The target was a DUF2007 domain-containing protein from a Planctomycetota bacterium.

Target sequence: MATDPNRPIVLTDYLTDIEARLLIGYLEDSEIPAFHGAIGGNSGWPVAGGYAQVIVRACDLERARIAMARMQSEPDPDEDFPGG

Starting nanobody, numbered sequentially along the chain: QVQLQESGGGLVQAGGSLRLSCAASRSIEDLPMTNWYRQPPGMQRELVATIRTLNRIDYADSVKGRFTISRDRARNTVYLQMNSLKPEDTGVYYCNAPMTDGDDFEKYDYWGQGTQVTVSS

The two are predicted to dock like this:
Amino acid sequence: MATDPNRPIVLTDYLTDIEARLLIGYLEDSEIPAFHGAIGGNSGWPVAGGYAQVIVRACDLERARIAMARMQSEPDPDEDFPGG
Amino acid sequence: QVQLQESGGGLVQAGGSLRLSCAASRSIEDLPMTNWYRQPPGMQRELVATIRTLNRIDYADSVKGRFTISRDRARNTVYLQMNSLKPEDTGVYYCNAPMTDGDDFEKYDYWGQGTQVTVSS
Repeated sequence: MATDPNRPIVLTDYLTDIEARLLIGYLEDSEIPAFHGAIGGNSGWPVAGGYAQVIVRACDLERARIAMARMQSEPDPDEDFPGG
Repeated sequence: QVQLQESGGGLVQAGGSLRLSCAASRSIEDLPMTNWYRQPPGMQRELVATIRTLNRIDYADSVKGRFTISRDRARNTVYLQMNSLKPEDTGVYYCNAPMTDGDDFEKYDYWGQGTQVTVSS
């Protein structure tokens, strides 16, 4: 239940498989275990390939949200540009 | 729960511009996806634009280059900037935020009440 620190929680959804793998890799590099969720199929949403979920443990949810927000606001560190 | 409220609709001449706003009752960073739909008179509701986690943005072909979706995290608001408006853009515009609740994996589909956009020739 609600108090289990390891219970699975959906961090986000409506990702492509590639986006989900990127987010999972980012989270795991930050020492946050993350998992592909089951693809829910019935939104009627016409956006291509966008039904993957990323799941984390309840105890990690806040850290995962912070990490995901950083990923969305930061440029790719491997880019050729000198920075920013 | 999430409450969504649209604003910014109105009557505008063809070639004009409007900016629609969708104010959310909680942080928009927690929403995996926010959409704009429109319902033209006598037609089915259709997707116009989406902004998703990881800043993925998609547009319907009919509005590409004319409409821009964006968000302002400080104001918990998603915008739709509509330029070069055409009579075909007339309709009720809806803000939509589907999500899966993290605790019990239930799906919720939040909708605003809609705002009318009328483009005269």

All structures and binding effects described here were inferred by computation, and none was observed experimentally.

## Variant 1: CDR2 and CDR3

Our model estimated that Arg52Thr, Pro98Ile, Asp104Thr and Lys107Glu together diminished binding. In the starting binder, Arg52 hydrogen-bonded to the backbone of target Tyr14 and Pro98 packed against that residue, while Asp104 and Lys107 made little contact. The variant could not be placed reliably, so the contacts offered no explanation. The starting design remained the incumbent.

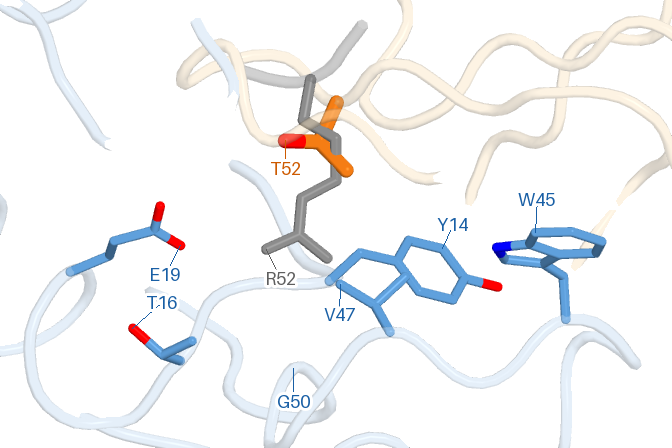
Arg52Thr near target Tyr14 and Glu19, with the old side chain gray, the new one orange and target residues blue. In every panel, a dashed line is a polar contact in that particular model; some don't hold up in repeat predictions, and the text doesn't count them.

## Variant 2: position 54

The Leu54Phe substitution was predicted to enhance affinity for the target. In CDR2, leucine had packed against target Glu19 and Met71. Phenylalanine kept those contacts and the backbone hydrogen bond to target Gln72, and also packed against the target's Leu15, Leu23 and Gln72. The larger ring probably filled this mostly hydrophobic patch better, outweighing a hydrogen bond lost by binder Asn55. This variant became the incumbent.

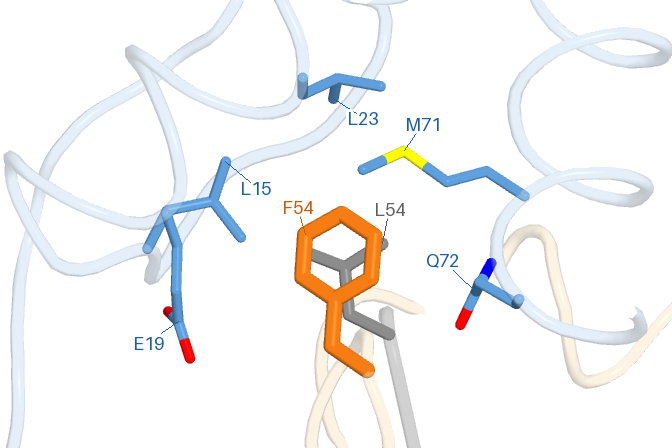
Leu54Phe among target Leu15, Glu19, Leu23, Met71 and Gln72.

## Variant 3: position 107

Taken on its own, Lys107Arg appeared to favor binding in the model. The CDR3 lysine had only rested against target Ser43. Arginine formed a salt bridge with target Asp13, packed on Tyr14 and hydrogen-bonded to the Tyr51 backbone, although binder Thr100 lost its backbone bond to Asp13. Since the charge was unchanged, the gain likely came from arginine's reach and its flat, donor-rich tip. The mutation was carried forward.

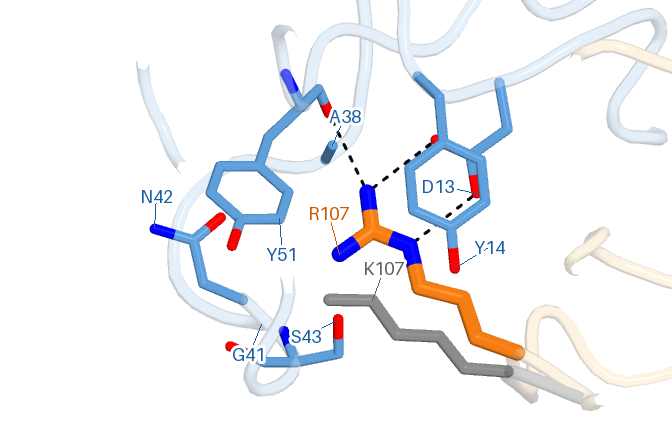
Lys107Arg near target Asp13, Tyr14, Ser43 and Tyr51.

## Variant 4: position 56

Our model estimated that Arg56Val left binding about the same. Valine gave up the CDR2 salt bridge to target Glu19, but binder Arg52 formed one in its place, amid other small gains and losses. A salt bridge may be dispensable when a neighbor can take over. The incumbent kept Arg56.

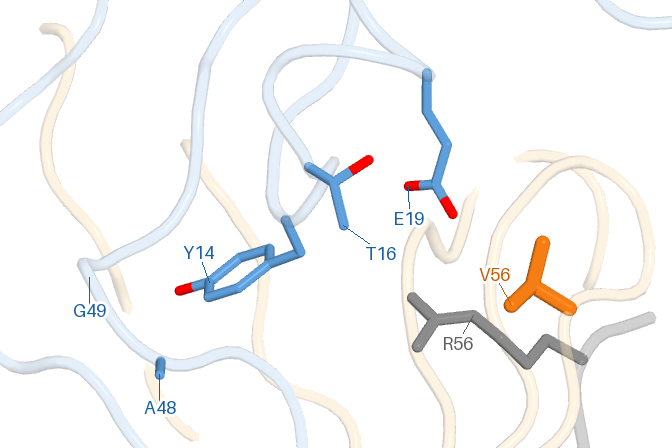
Arg56Val near target Thr16 and Glu19.

## Variant 5: position 100

The Thr100Met substitution was predicted to reduce affinity. This CDR3 threonine had packed on target Val10 and hydrogen-bonded to target Asp13 and Gln53. Methionine, which has no hydroxyl, kept only the packing, and binder Phe105 and Arg107 also lost contacts. The site seemed to suit a small polar side chain, and Thr100 stayed.

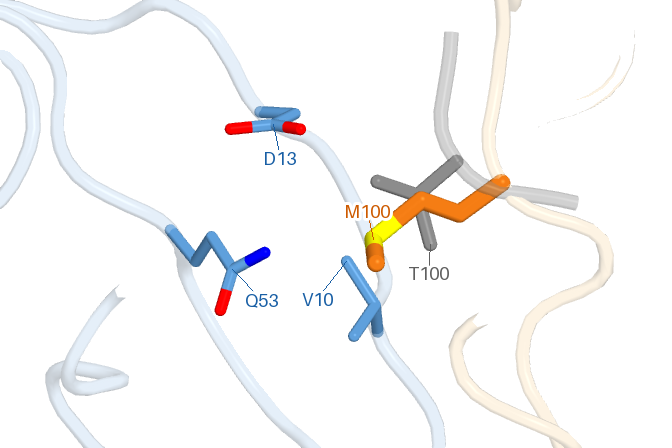
Thr100Met beside target Val10, Asp13 and Gln53.

## Variant 6: positions 102 to 104

Taken together, Gly102Arg, Asp103Glu and Asp104Thr appeared to favor binding in the model. Where glycine had hardly reached the target, Arg102 packed on target Ile9 and Leu61, paired backbone to backbone with Val10, and hydrogen-bonded to the Val10 and Leu11 backbone. It did, however, sit near the like charge of target Arg65.

Binder Glu103 formed a salt bridge with target Arg7 and packed on Ile9, whereas the incumbent's shorter aspartate had held no stable contact. Position 104 had no lasting contact before or after. CDR3 had plausibly gained a grip on the edge of a target strand, but the pose also shifted and no mutation could be credited alone. All three entered the incumbent.

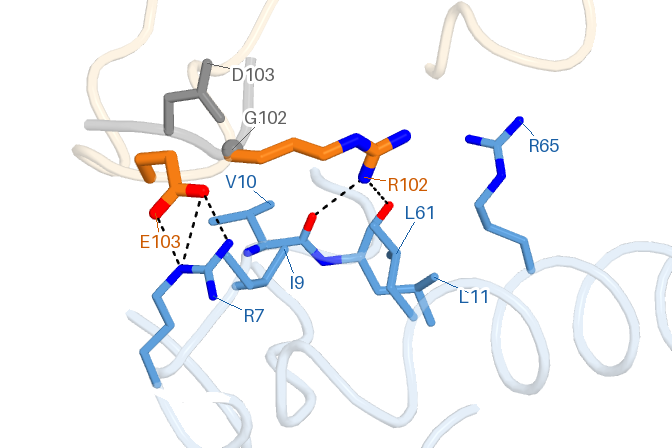
Gly102Arg and Asp103Glu near target Arg7, Ile9, Val10, Leu11, Leu61 and Arg65.

## Variant 7: position 33

Our model estimated that Met33Leu diminished binding. The CDR1 methionine had packed on target Tyr14 and Tyr51, and leucine exchanged Tyr51 for target Val47. Binder Leu47 and Thr50 also lost their packing on the target loop around Trp45 and Pro46. In this setting, the branched side chain may have fitted the loop less well. The incumbent was unchanged.

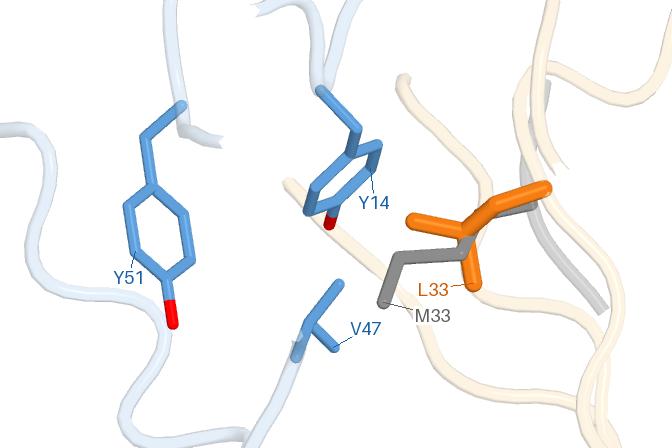
Met33Leu near target Tyr14, Val47 and Tyr51.

## Variant 8: all three CDRs

The combination of Pro32Leu, Phe54Arg and Thr100Val was predicted to reduce affinity sharply. No dependable pose emerged, so any explanation rested on the old contacts. Pro32 had packed on target Tyr14, arginine put a charge where Phe54 had met hydrophobic residues, and valine lacked the hydroxyl that could bond to target Asp13. Any of these could have contributed, and none was kept.

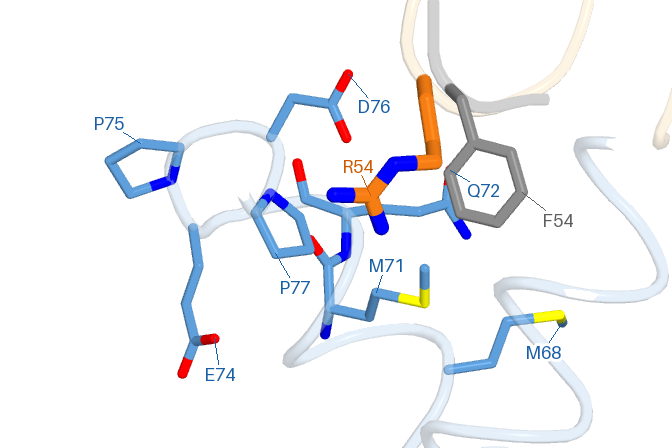
Phe54Arg near target Met68, Met71 and Gln72, with the variant overlaid on the earlier design's pose.

## Variant 9: CDR1 and CDR3

As a group, Met33Asp, Pro98Phe and Arg102Lys appeared to disfavor binding strongly in the model, which could not settle on a pose. Binder Met33 and Pro98 had both packed on target Tyr14, so a charge at one and a bulky ring at the other might have spoiled that fit. Lysine also replaced the arginine lying along target Val10 and Leu11. The incumbent stood.

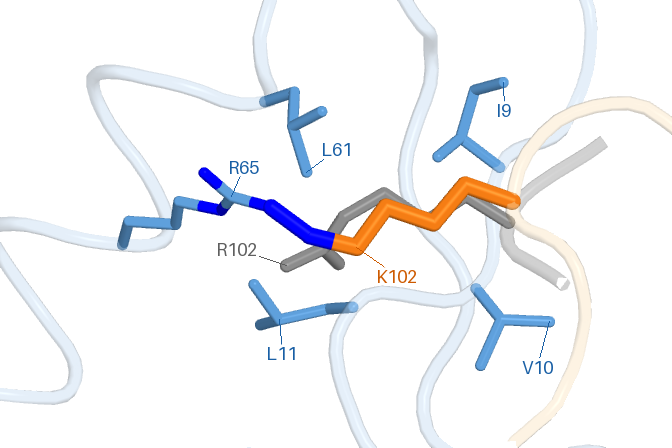
Arg102Lys near target Ile9, Val10, Leu11, Leu61 and Arg65.

## Variant 10: positions 32, 98 and 105

Our model estimated that Pro32Ser, Pro98Trp and Phe105Lys together greatly diminished binding. Binder Phe105 had covered target Pro8, Ile9, Val10 and Ile55, with a backbone hydrogen bond to Gln53. Lysine retained only Val10. Binder Trp98, despite its size, merely grazed target Tyr14, and the pose shifted. Ser32 gained a hydrogen bond to target Asp13, but this was probably little compensation for the lost hydrophobic packing. The variant was dropped.

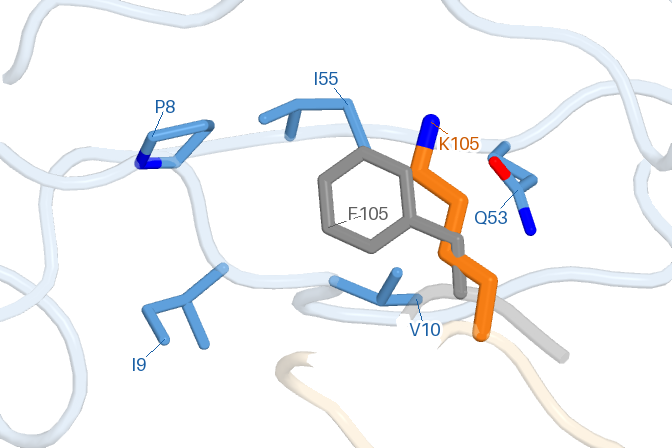
Phe105Lys near target Pro8, Ile9, Val10, Gln53 and Ile55.

## Variant 11: positions 32, 52 and 103

The Pro32Leu, Arg52Tyr and Glu103Lys substitutions were jointly predicted to reduce affinity severely. Binder Leu32 no longer packed on target Tyr14. Tyr52 lost both the hydrogen bond to the Tyr14 backbone and the salt bridge to target Glu19. Lys103 faced target Arg7 with a like charge where glutamate had been attracted to it. Each offered a plausible cause, and the incumbent was retained.

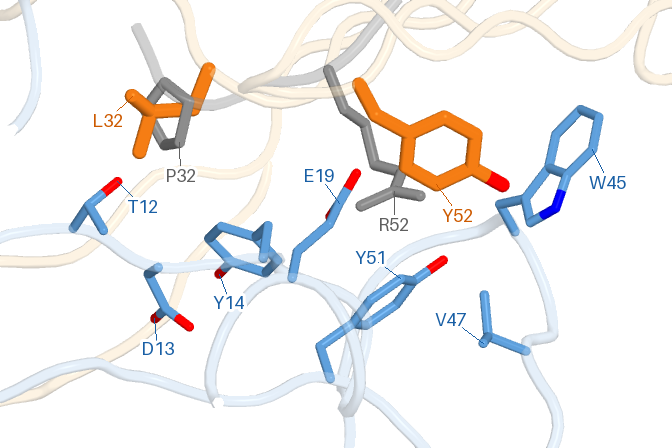
Arg52Tyr and Pro32Leu near target Thr12, Asp13, Tyr14 and Glu19.

## Variant 12: positions 54, 58 and 102

Taken together, Phe54Tyr, Asp58Gly and Arg102Lys appeared to disfavor binding in the model. Binder Tyr54 packed only on target Gln72, leaving Leu15, Leu23 and Met71, perhaps because its hydroxyl was costly to bury. Gly58 lost the packing on target Pro46. Lys102 preserved the hydrogen bonds to the target backbone but lost Ile9 and Leu61, suggesting that arginine supplied packing as well as charge. None of the three was adopted.

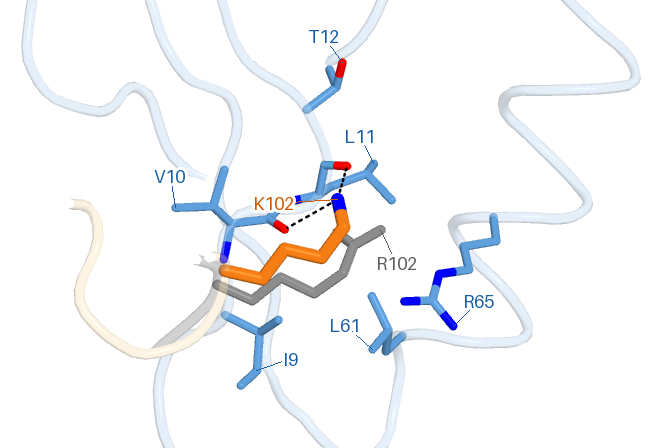
Arg102Lys beside target Ile9, Val10, Leu11, Leu61 and Arg65.

## Variant 13: positions 33, 58, 98 and 105

Our model estimated that Met33Leu, Asp58Asn, Pro98Val and Phe105Tyr together boosted binding. Binder Tyr105 kept the phenylalanine's contacts and added a hydrogen bond to the backbone of target Pro8. Val98 maintained the packing on target Tyr14. Binder Leu33 held Tyr14 while exchanging target Tyr51 for Ser43 and Gly44, and Asn58 packed on target Trp45 in place of Pro46.

Met33Leu alone had lowered predicted binding, so either its effect depended on its companions or they outweighed it. The new hydrogen bond was an appealing explanation, but it was not tested separately. All four mutations passed into the incumbent.

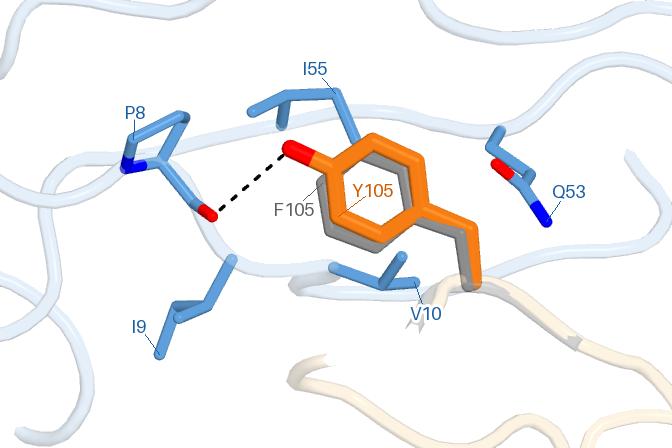
Phe105Tyr against target Pro8, Ile9, Val10, Gln53 and Ile55.

## Variant 14: positions 33, 54, 103 and 105

The set of Leu33Ile, Phe54Gln, Glu103Trp and Tyr105Leu was predicted to reduce affinity markedly, and it yielded no trustworthy pose. It removed the binder's aromatic rings from two hydrophobic patches, took away the charge paired with target Arg7 and reshaped a contact with target Tyr14. These effects could not be separated, and the incumbent stayed.

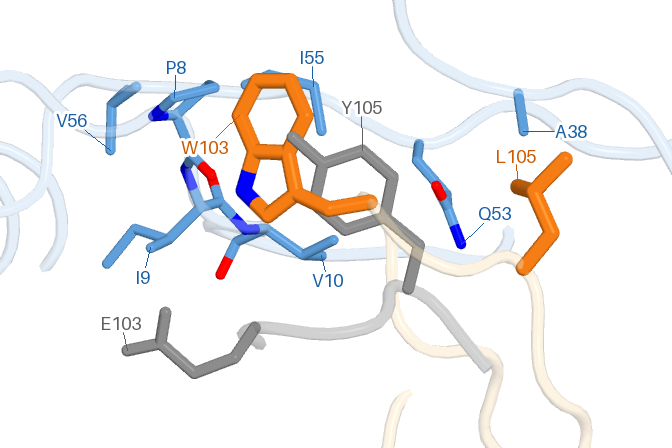
Tyr105Leu and Glu103Trp near target Pro8, Ile9, Val10 and Ile55, with the variant overlaid on the earlier design's pose.

## Variant 15: CDR1 and position 109

In combination, Pro32Phe, Leu33Asp, Asn35Trp and Asp109Gln appeared to disfavor binding heavily in the model. Binder Pro32 and Leu33 had packed on target Tyr14, Asn35 had brushed target Ser43 and Gly44, and Asp109 had hydrogen-bonded to Ser43. With no reliable pose, crowding and a buried charge in CDR1 were only conjectures. The variant was set aside.

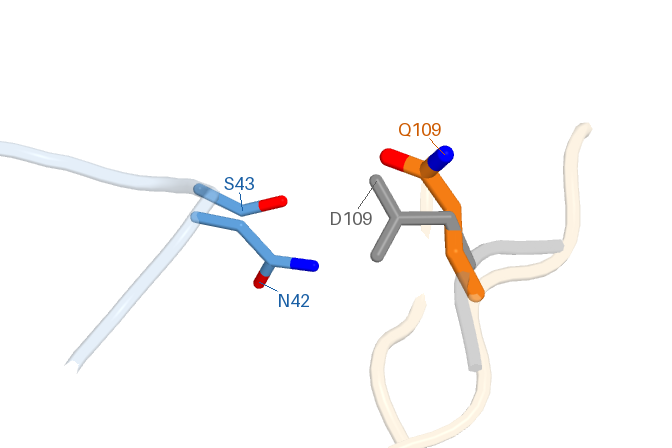
Asp109Gln near target Asn42 and Ser43, with the variant overlaid on the earlier design's pose.

## Variant 16: positions 32, 33, 53 and 105

Our model estimated that Pro32Ile, Leu33Gln, Thr53Pro and Tyr105Trp together greatly diminished binding, and the pose was again uncertain. Binder Thr53 had hydrogen-bonded to target Thr12 and the Asp13 backbone, a role that proline is poorly equipped to fill. Tryptophan lacked the hydroxyl of Tyr105, and both CDR1 mutations altered residues lying on target Tyr14. The cause remained unresolved, and the incumbent was kept.

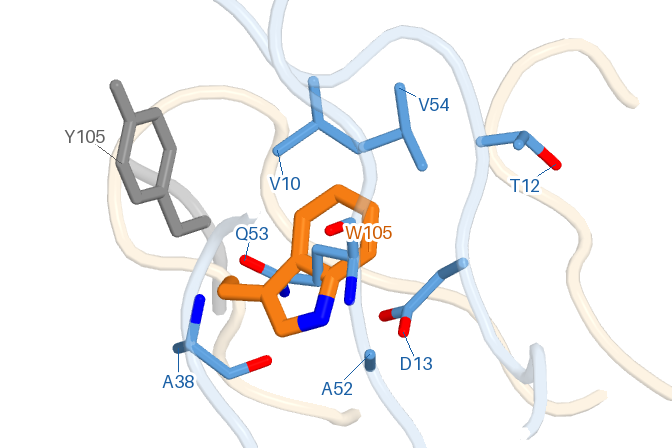
Tyr105Trp near target Val10, Asp13 and Gln53, with the variant overlaid on the earlier design's pose.

## The resulting design and the target's preferences

Variant 13 was the best overall, with a confidently modelled interface and far better predicted binding than the start. It carried Met33Leu, Leu54Phe, Asp58Asn, Pro98Val, Gly102Arg, Asp103Glu, Asp104Thr, Phe105Tyr and Lys107Arg.

Final sequence: QVQLQESGGGLVQAGGSLRLSCAASRSIEDLPLTNWYRQPPGMQRELVATIRTFNRINYADSVKGRFTISRDRARNTVYLQMNSLKPEDTGVYYCNAVMTDRETYERYDYWGQGTQVTVSS

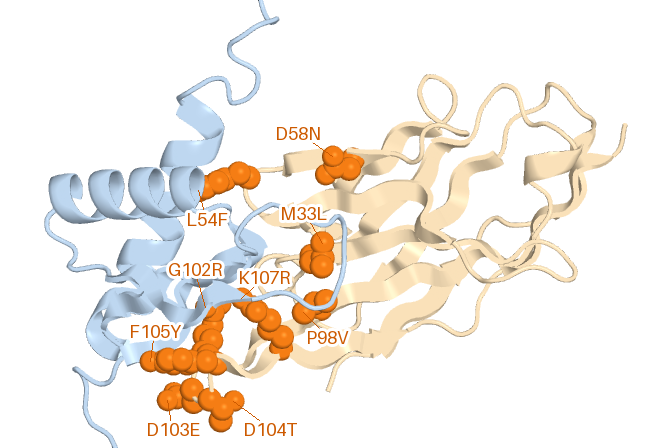
The final complex, with the target pale blue, the binder pale orange and side chains that differ from the start shown as orange spheres.

Single mutations gave the clearest lessons. The predictions favored phenylalanine at binder position 54 against target Leu15, Leu23 and Met71, arginine at 107 against target Asp13 and Tyr14, and a small hydrogen-bonding threonine at 100 beside Asp13.

With less certainty, since the mutations came in groups, they favored binder Arg102 along target Val10 and Leu11, Glu103 opposite target Arg7, and tyrosine or phenylalanine at 105 over target Pro8, Ile9, Val10 and Ile55. Around target Tyr14, they favored modest nonpolar side chains at binder positions 32, 33 and 98. Binder Arg52 and Thr53 supplied nearby hydrogen bonds, while Arg56 seemed replaceable.

Predicted binding fell in variants that replaced Pro32, put polar or charged side chains at 33 or 54, placed large rings at 98, removed the hydroxyl at 100, or put lysine at 102, 103 or 105. Most of these changes were never isolated, but on this evidence the predictions favored avoiding them.